The target is DNA polymerase III subunit gamma/tau from Weeksellaceae.

Target sequence: MPNSHFTETDLQTEWKWFLDQIQQKDIVIYNAISGFKVHKEDEDLIRIFYPSDTAKSEFDKVSHDFLNHFRHKVHNYRFRVEYKMDAVNLKKEIVTKRSLFEKYVQINPVLKELDDLFKLDLS

Starting nanobody sequence: EVQLVESGGGVVQPGGSLRLSCAASGFTFSDYEMSWVRQAPGKGPEWVSRILATGFFTYYADSVKGRFTISRDNSKNTLYLQMNSLRPEDTALYYCARWDNETGSDDSSSQGTLVTVSS

Predicted starting complex, target first:
């Protein structure tokens, strides 16, 4: 089977697109996976970093869709996928988003109500 | 054993509609991307449409965009193709297929149902 080269830019473009689609279709899955990092690690290797087993379980519900979408988009059916937990770095990024969100809650009380929902989704 | 059994073909006038069904058994249907493929008389197979495992994402050949709609019901293990505004050039044997990621191609298909569009 012919397999075309793909780039880190291809991967990031399609991951961002995928997250936008999932946000419209299932907000619970979106909240679990929006912090994942996807990277091209080798010509035929994609590595996906996730913060917890709970978040990974949510991604598993849609991972076939993302990977097959990407395979068809870049016409490459040979790449491998590896998953690695990175709770330390992804936990740090979540805390940073939390700090910024708390500033906006001081300005707009409606965000406080959303924050209560986010605590359930982020945990 | 993987089985794909289609139904719904027949003869219809230009501008008409048909709905094809494909019943799946012998595998976990909800884990697989599915396709419709057609083969017109004297021609090779032509991919028509694809639907990903969750059903959230669909793709169409340019020749059928806006006229055909692929869907699936994972609770019934059934794939569908709604064909509207049919044209004589849509006349073909239509079959459903299961996609295999390892080969990058379809690995199982149904026998096919004939759709004839003529006056």
């Amino acid at each position: 089977m012919p397999n075309s080269h793909f780039t880190e830019t291809d991967l990031q473009t399609e991951w961002k697109w995928f997250l936008d689609q999932i946000q419209q279709k299932d907000i619970v899955i979106y909240n679990a996976i929006s912090g994942f990092k996807v990277h091209k690690e080798d010509e035929d290797l994609i590595r996906i970093f996730y913060p917890s087993d709970t978040a990974k379980s949510e991604f598993d519900k849609v991972s076939h869709d993302f990977l097959n979408h990407f395979r068809h988009k870049v016409h490459n059916y040979r790449f491998r996928v590896e998953y690695k937990m990175d709770a330390v770095n992804l936990k740090k990024e979540i805390v940073t988003k939390r700090s910024l969100f708390e500033k906006y809650v001081q300005i707009n009380p409606v965000l406080k109500e959303l924050d209560d929902l986010f605590k359930l989704d982020l945990s | 054993e993987v089985q794909l059994v289609e139904s719904g073909g027949g003869v219809v006038q230009p501008g008409g509609s048909l709905r094809l069904s494909c019943a799946a058994s012998g595998f976990t249907f909800s884990d697989y991307e599915m396709s419709w493929v057609r083969q017109a008389p004297g021609k090779g197979p032509e991919w028509v449409s694809r639907i990903l495992a969750t059903g959230f994402f669909t793709y169409y050949a340019d020749s059928v965009k806006g006229r055909f709609t692929i869907s699936r019901d994972n609770s019934k293990n059934t794939l569908y193709l709604q064909m509207n505004s049919l044209r004589p050039e849509d006349t073909a044997l239509y079959y459903c297929a299961r996609w295999d990621n390892e080969t990058g191609s379809d690995d199982s298909s149904s026998q096919g149902t004939l759709v004839t569009v003529s006056s």

Every structure and binding outcome described here was predicted by computer, and none was measured.

The first design mutated the binder's Ala53 to Gln (numbering is sequential along each chain) and was predicted to bind more weakly than the start, which remained the incumbent. Ala53 had hydrogen-bonded to the target's Asp65 through its backbone. Gln kept that bond, rested against the target's His64 and hydrogen-bonded to its Asn68. Elsewhere, binder Leu52 gained contact with target Asn68, while binder Asn101 lost its packing against target Arg71. That loss may have outweighed the gains, a reason to look beyond the mutated residue.

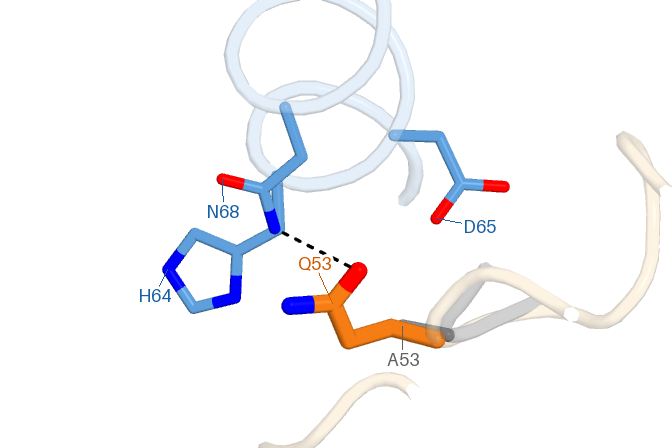
Ala53 to Gln, with the old side chain in gray, the new one in orange and target His64, Asp65 and Asn68 in blue. Throughout, dashed lines are the polar contacts of just the one model drawn; a bond that most other predictions lack is treated as absent in the text.

Combining Leu52 to Ile with Ala53 to Gln gave a design predicted to bind far worse than the incumbent. Leu52 had lain against Asp65 and His69 on a target helix, but the variant could not be placed reliably on the target. Ile branches closer to the backbone than Leu and may fit that helix poorly, since Gln53 alone had done less harm.

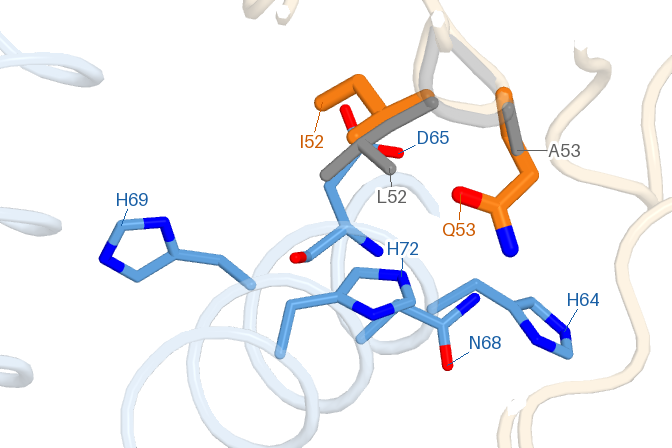
Leu52 to Ile and Ala53 to Gln, overlaid on the earlier design's pose beside target His64, Asp65, Asn68, His69 and His72.

With Phe56 to Tyr, the nanobody was predicted to bind far more tightly, and this design became the incumbent. Phe had packed against the target's Ile22 and Lys25, whereas Tyr packed only against Lys25, so its contacts do not explain the gain. One possibility is that a ring tipped with a hydroxyl better suits the polar surroundings of the target's Lys25 and Asp26.

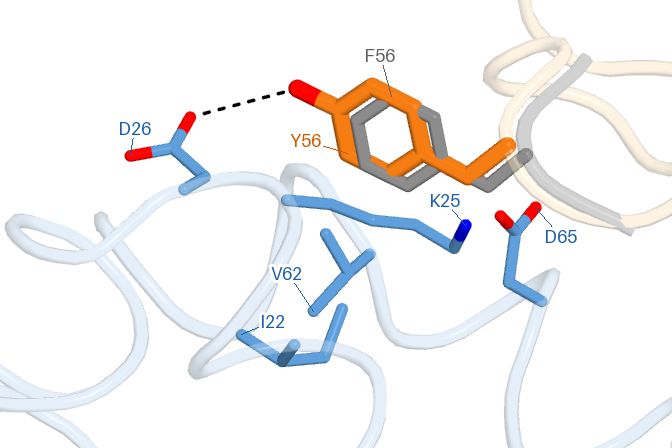
Phe56 to Tyr, shown with target Ile22, Lys25, Asp26, Val62 and Asp65.

The next design carried Trp99 to Leu and Gly104 to Asn, and it was predicted to bind much more weakly than the incumbent. The broad ring of Trp99 had covered the target's His72 and Tyr77, while Leu only grazed His72. Asn104 packed against Tyr77 and hydrogen-bonded to it, where Gly had hardly reached it. Those additions apparently could not replace the aromatic packing, although the two mutations were not separated.

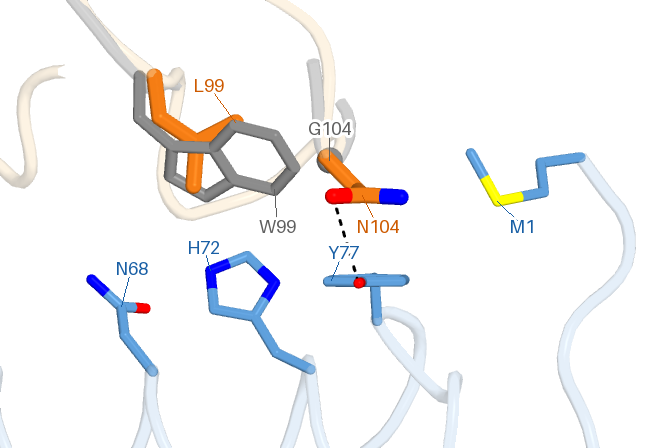
Trp99 to Leu and Gly104 to Asn, near target Met1, Asn68, His72 and Tyr77.

Mutating Tyr56 to Ala together with Phe57 to Trp made predicted binding far worse. In the incumbent, Tyr56 leaned on the target's Lys25, and Phe57 sat among its Trp17, Phe18, Gln21, Ile22, Lys25 and Asp65. No trustworthy complex emerged for the variant. Ala removed one ring and Trp may have overfilled the space around the other, so either could have been responsible.

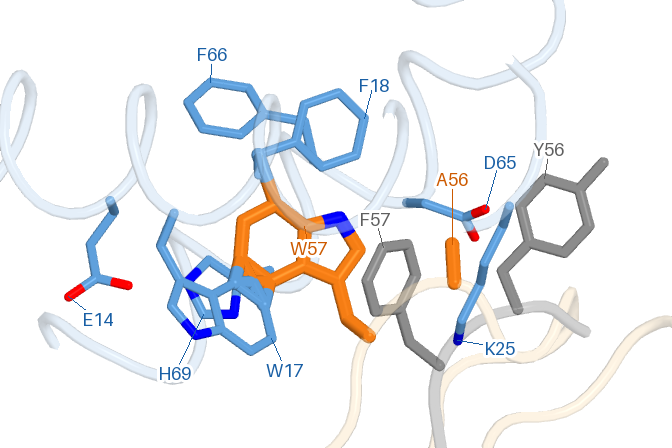
Tyr56 to Ala and Phe57 to Trp, with target residues including Trp17, Phe18, Lys25 and Asp65.

A design pairing Glu33 to Tyr with Thr103 to Tyr was predicted to bind far more weakly. Glu33 had hydrogen-bonded to the target's Asn68 and His72 and packed against the latter, while Thr103 had no consistent partner. The variant's position on the target was too uncertain to interpret. Trading a well-placed carboxylate for a bulky ring is the likelier cause, though Tyr103 may have contributed.

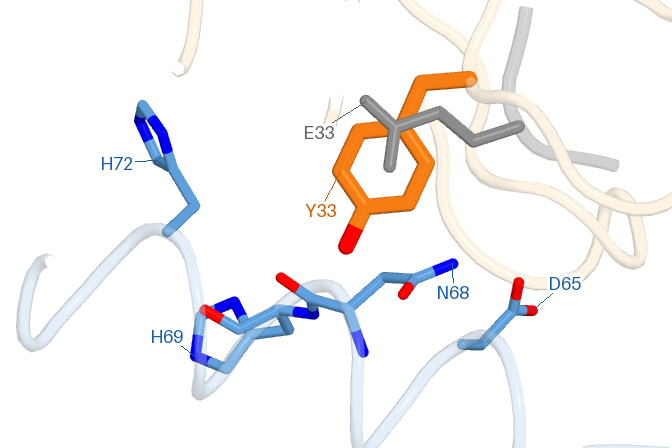
Glu33 to Tyr, beside target Asp65, Asn68, His69 and His72.

Trp99 to Gln, made alone, left the nanobody predicted to bind much worse. Gln hydrogen-bonded to the target's His72, and binder Asn101 gained a backbone hydrogen bond to target Arg71, but the packing of Trp against His72 and Tyr77 was gone. Together with the Leu99 design, this suggests that these target rings favor a large, flat partner, for which neither a smaller hydrophobic group nor an extra hydrogen bond is a substitute.

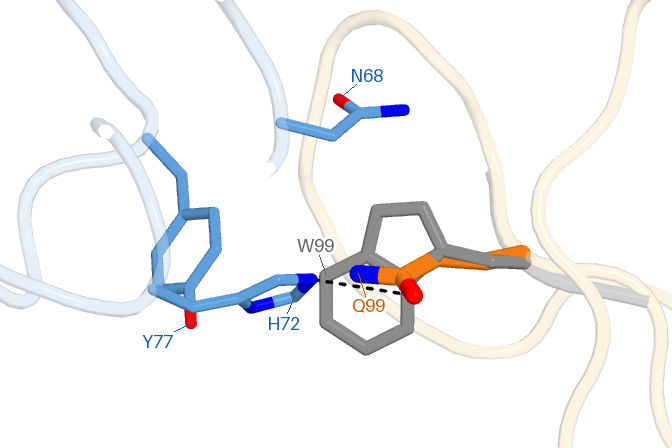
Trp99 to Gln, with target Asn68, His72 and Tyr77.

Ala53 to Gln was then combined with Asp100 to Asn. The design was predicted to bind better, and both mutations joined Tyr56 in the incumbent. Gln53 kept the backbone bond to the target's Asp65 and added packing against its His64, while binder Tyr56 gained a backbone hydrogen bond to target Lys25. Unlike in the first design, Gln53 did not bond to target Asn68, and binder Asn101 stayed against target Arg71. Position 100 made no lasting contact as either Asp or Asn, though removing a negative charge could have acted indirectly. Since Gln53 alone had been unfavorable in the starting sequence, the gain may reflect Asn100 or the changed setting of Gln53.

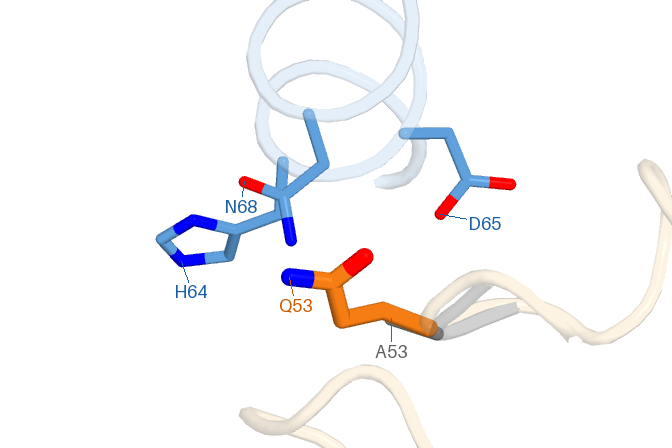
Ala53 to Gln, next to target His64, Asp65 and Asn68.

Introducing Thr54 to Tyr and Gly55 to Asp produced a design predicted to bind far more weakly. Tyr54 retained the backbone bond and packing with the target's Asp65, but lost Thr's side-chain hydrogen bond to that residue and its contact with target Val62. Gly55 had only brushed target Asp65, and Asp55 only brushed target Lys25. The binder's Glu33, Leu52 and Gln53 gained contacts with target Asn68, yet its Phe57 came away from target Ile22 and Lys25, and its Asn101 from target Arg71. Such scattered changes suggest that the larger side chains shifted how the nanobody sat.

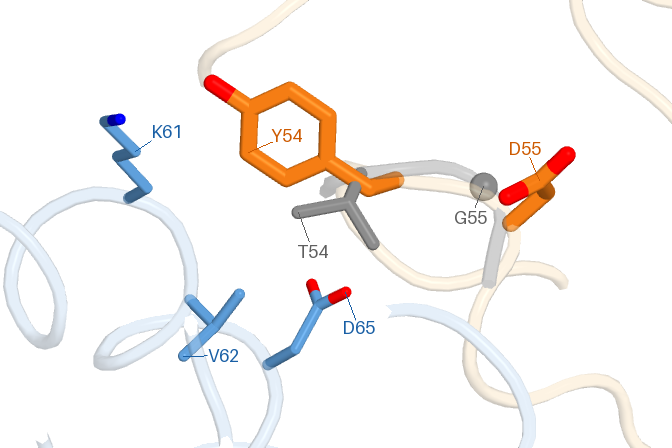
Thr54 to Tyr and Gly55 to Asp, with target Lys61, Val62 and Asp65.

Glu102 to Asp and Gly104 to Ala came next, in a design that was predicted to bind more tightly and became the incumbent. Gly104 had scarcely met the target's loop residues Met1 and Tyr77, whereas Ala packed against both. Asp102 made a glancing contact with Met1, where Glu had had no regular partner. Binder Tyr56 lost its backbone bond to target Lys25, and binder Phe57 its packing there. The added methyl group plausibly filled a small gap, but this pair alone could not assign the credit.

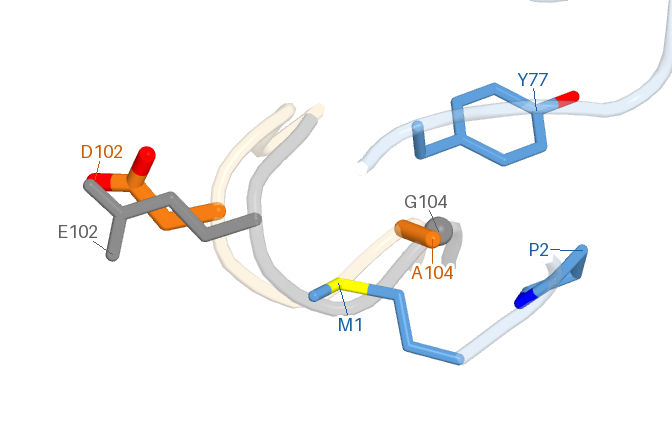
Glu102 to Asp and Gly104 to Ala, near target Met1, Pro2 and Tyr77.

When Leu52 to Ile was paired with Thr54 to Ser, the nanobody was predicted to bind far worse. Leu52 had packed against the target's Asp65 and His69, and Thr54 had engaged its Val62 and Asp65. The variant had no dependable placement. Both designs containing Ile52 had now behaved this way, which points to the shape of Leu as important, although Ile52 was never tested alone.

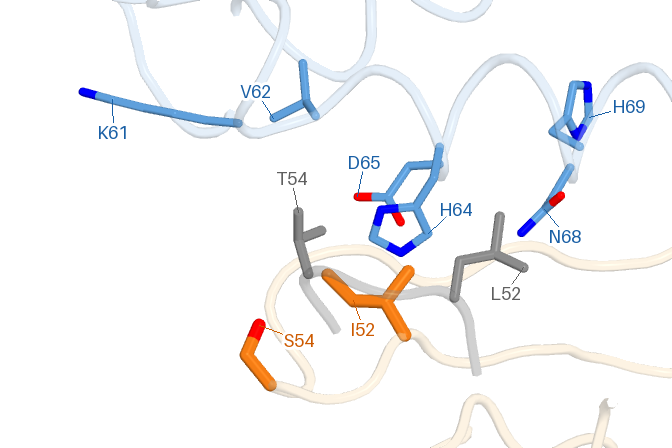
Leu52 to Ile and Thr54 to Ser, along target Lys61, Val62, His64, Asp65, Asn68 and His69.

The single mutation Tyr56 to Leu weakened predicted binding. In this incumbent, Tyr56 lay against the target's Ile22, Lys25 and Asp26 and hydrogen-bonded to Asp26. Leu kept only the contact with Lys25, which binder Phe57 also regained. Leu has neither the reach of the ring nor a hydroxyl to offer the carboxylate, which probably accounts for the decline.

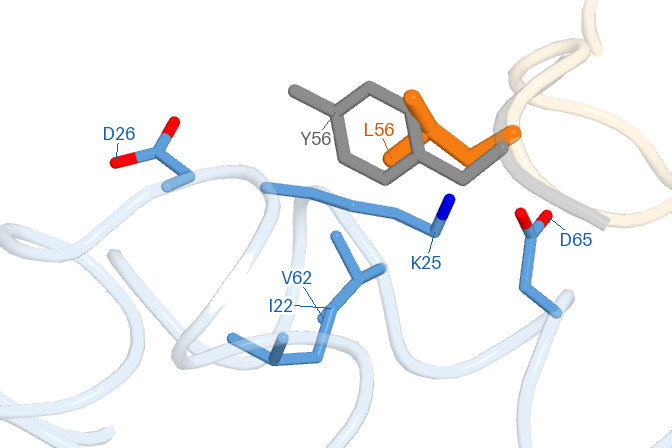
Tyr56 to Leu, with target Ile22, Lys25, Asp26, Val62 and Asp65.

A design with Thr54 to Ser and Ala104 to Gly was predicted to bind worse than the incumbent. Each mutation removed a methyl group. Ser54 preserved the hydrogen bonding to the target's Asp65 but no longer packed against it or target Val62. Gly104 lost the target's Met1 and only skimmed its Tyr77. From this design alone, either loss could have been the cause.

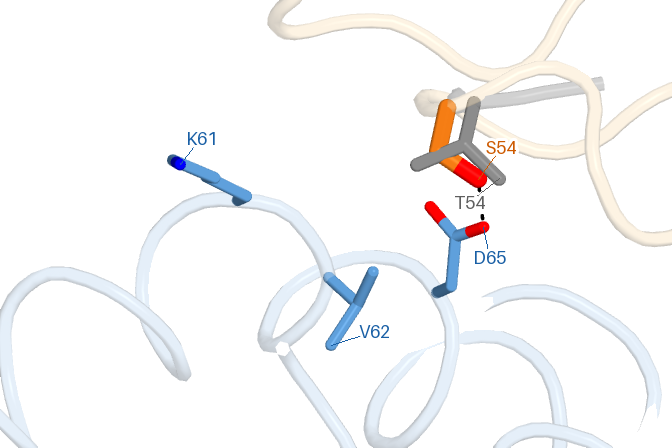
Thr54 to Ser, beside target Lys61, Val62 and Asp65.

With Tyr56 to Leu and Thr103 to Ile together, the nanobody was predicted to bind much more weakly. Tyr56 had engaged the target's Ile22, Lys25 and Asp26, while Thr103 had made only faint contact with its Met1. The modelled complex was too uncertain to show what replaced these contacts. Because Leu56 alone had cost less, Ile103 probably added to the harm, despite lying at the edge of the interface.

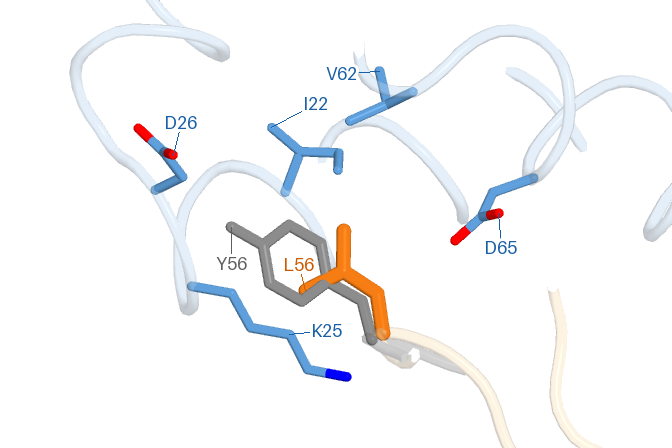
Tyr56 to Leu, shown among target Ile22, Lys25, Asp26, Val62 and Asp65.

Thr54 to Ser on its own was predicted to bind about as well as the incumbent, which was kept. Ser again held the backbone and side-chain hydrogen bonds to the target's Asp65 while giving up the packing against it and target Val62, and binder Ala104 picked up contact with target Pro2. The hydroxyl at position 54 thus seemed to matter more than the methyl. By comparison, the decline seen when Ser54 came with Gly104 was probably due to losing Ala104.

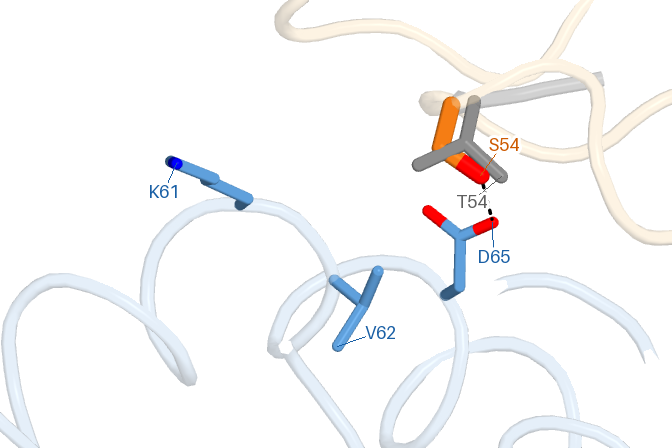
Thr54 to Ser, with target Lys61, Val62 and Asp65.

The best design overall carried Ala53 to Gln, Phe56 to Tyr, Asp100 to Asn, Glu102 to Asp and Gly104 to Ala. It was predicted to bind far more tightly than the start, and its interface was modelled with confidence.

Final nanobody sequence: EVQLVESGGGVVQPGGSLRLSCAASGFTFSDYEMSWVRQAPGKGPEWVSRILQTGYFTYYADSVKGRFTISRDNSKNTLYLQMNSLRPEDTALYYCARWNNDTASDDSSSQGTLVTVSS

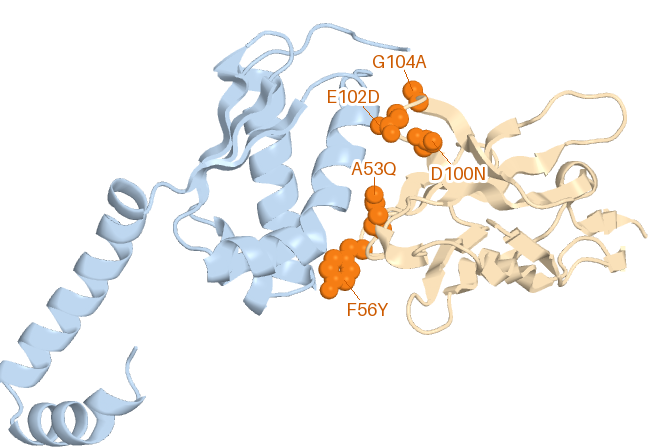
The whole final complex, with the target in pale blue, the binder in pale orange and the side chains that differ from the start as orange spheres.

Along the target helix spanning Val62 to His72, the predictions favored a close fit with well-placed hydrogen bonds. On the binder, that meant Glu33 for the target's Asn68 and His72, Leu52 against its Asp65 and His69, and a small hydroxyl side chain, Thr or Ser, at position 54 for its Asp65. The binder's Arg50, Tyr59 and Asn101 also met this helix but were never varied. Its Gln53 was favored only in the company of Tyr56 and Asn100.

Around that core, the predictions favored aromatic binder residues: Tyr56 reaching the target's Ile22, Lys25 and Asp26, Phe57 beside its Trp17 and Phe18, and Trp99 across its His72 and Tyr77. The small methyl of binder Ala104, introduced with Asp102, appeared to suit the target's Met1 and Tyr77. The predictions went against removing the ring at binder position 56 or 99, and against designs containing Ile52 or bulkier residues at positions 33, 54, 55, 57 or 103, though those were tested only in pairs of mutations. New hydrogen bonds did not make up for lost aromatic packing at position 99.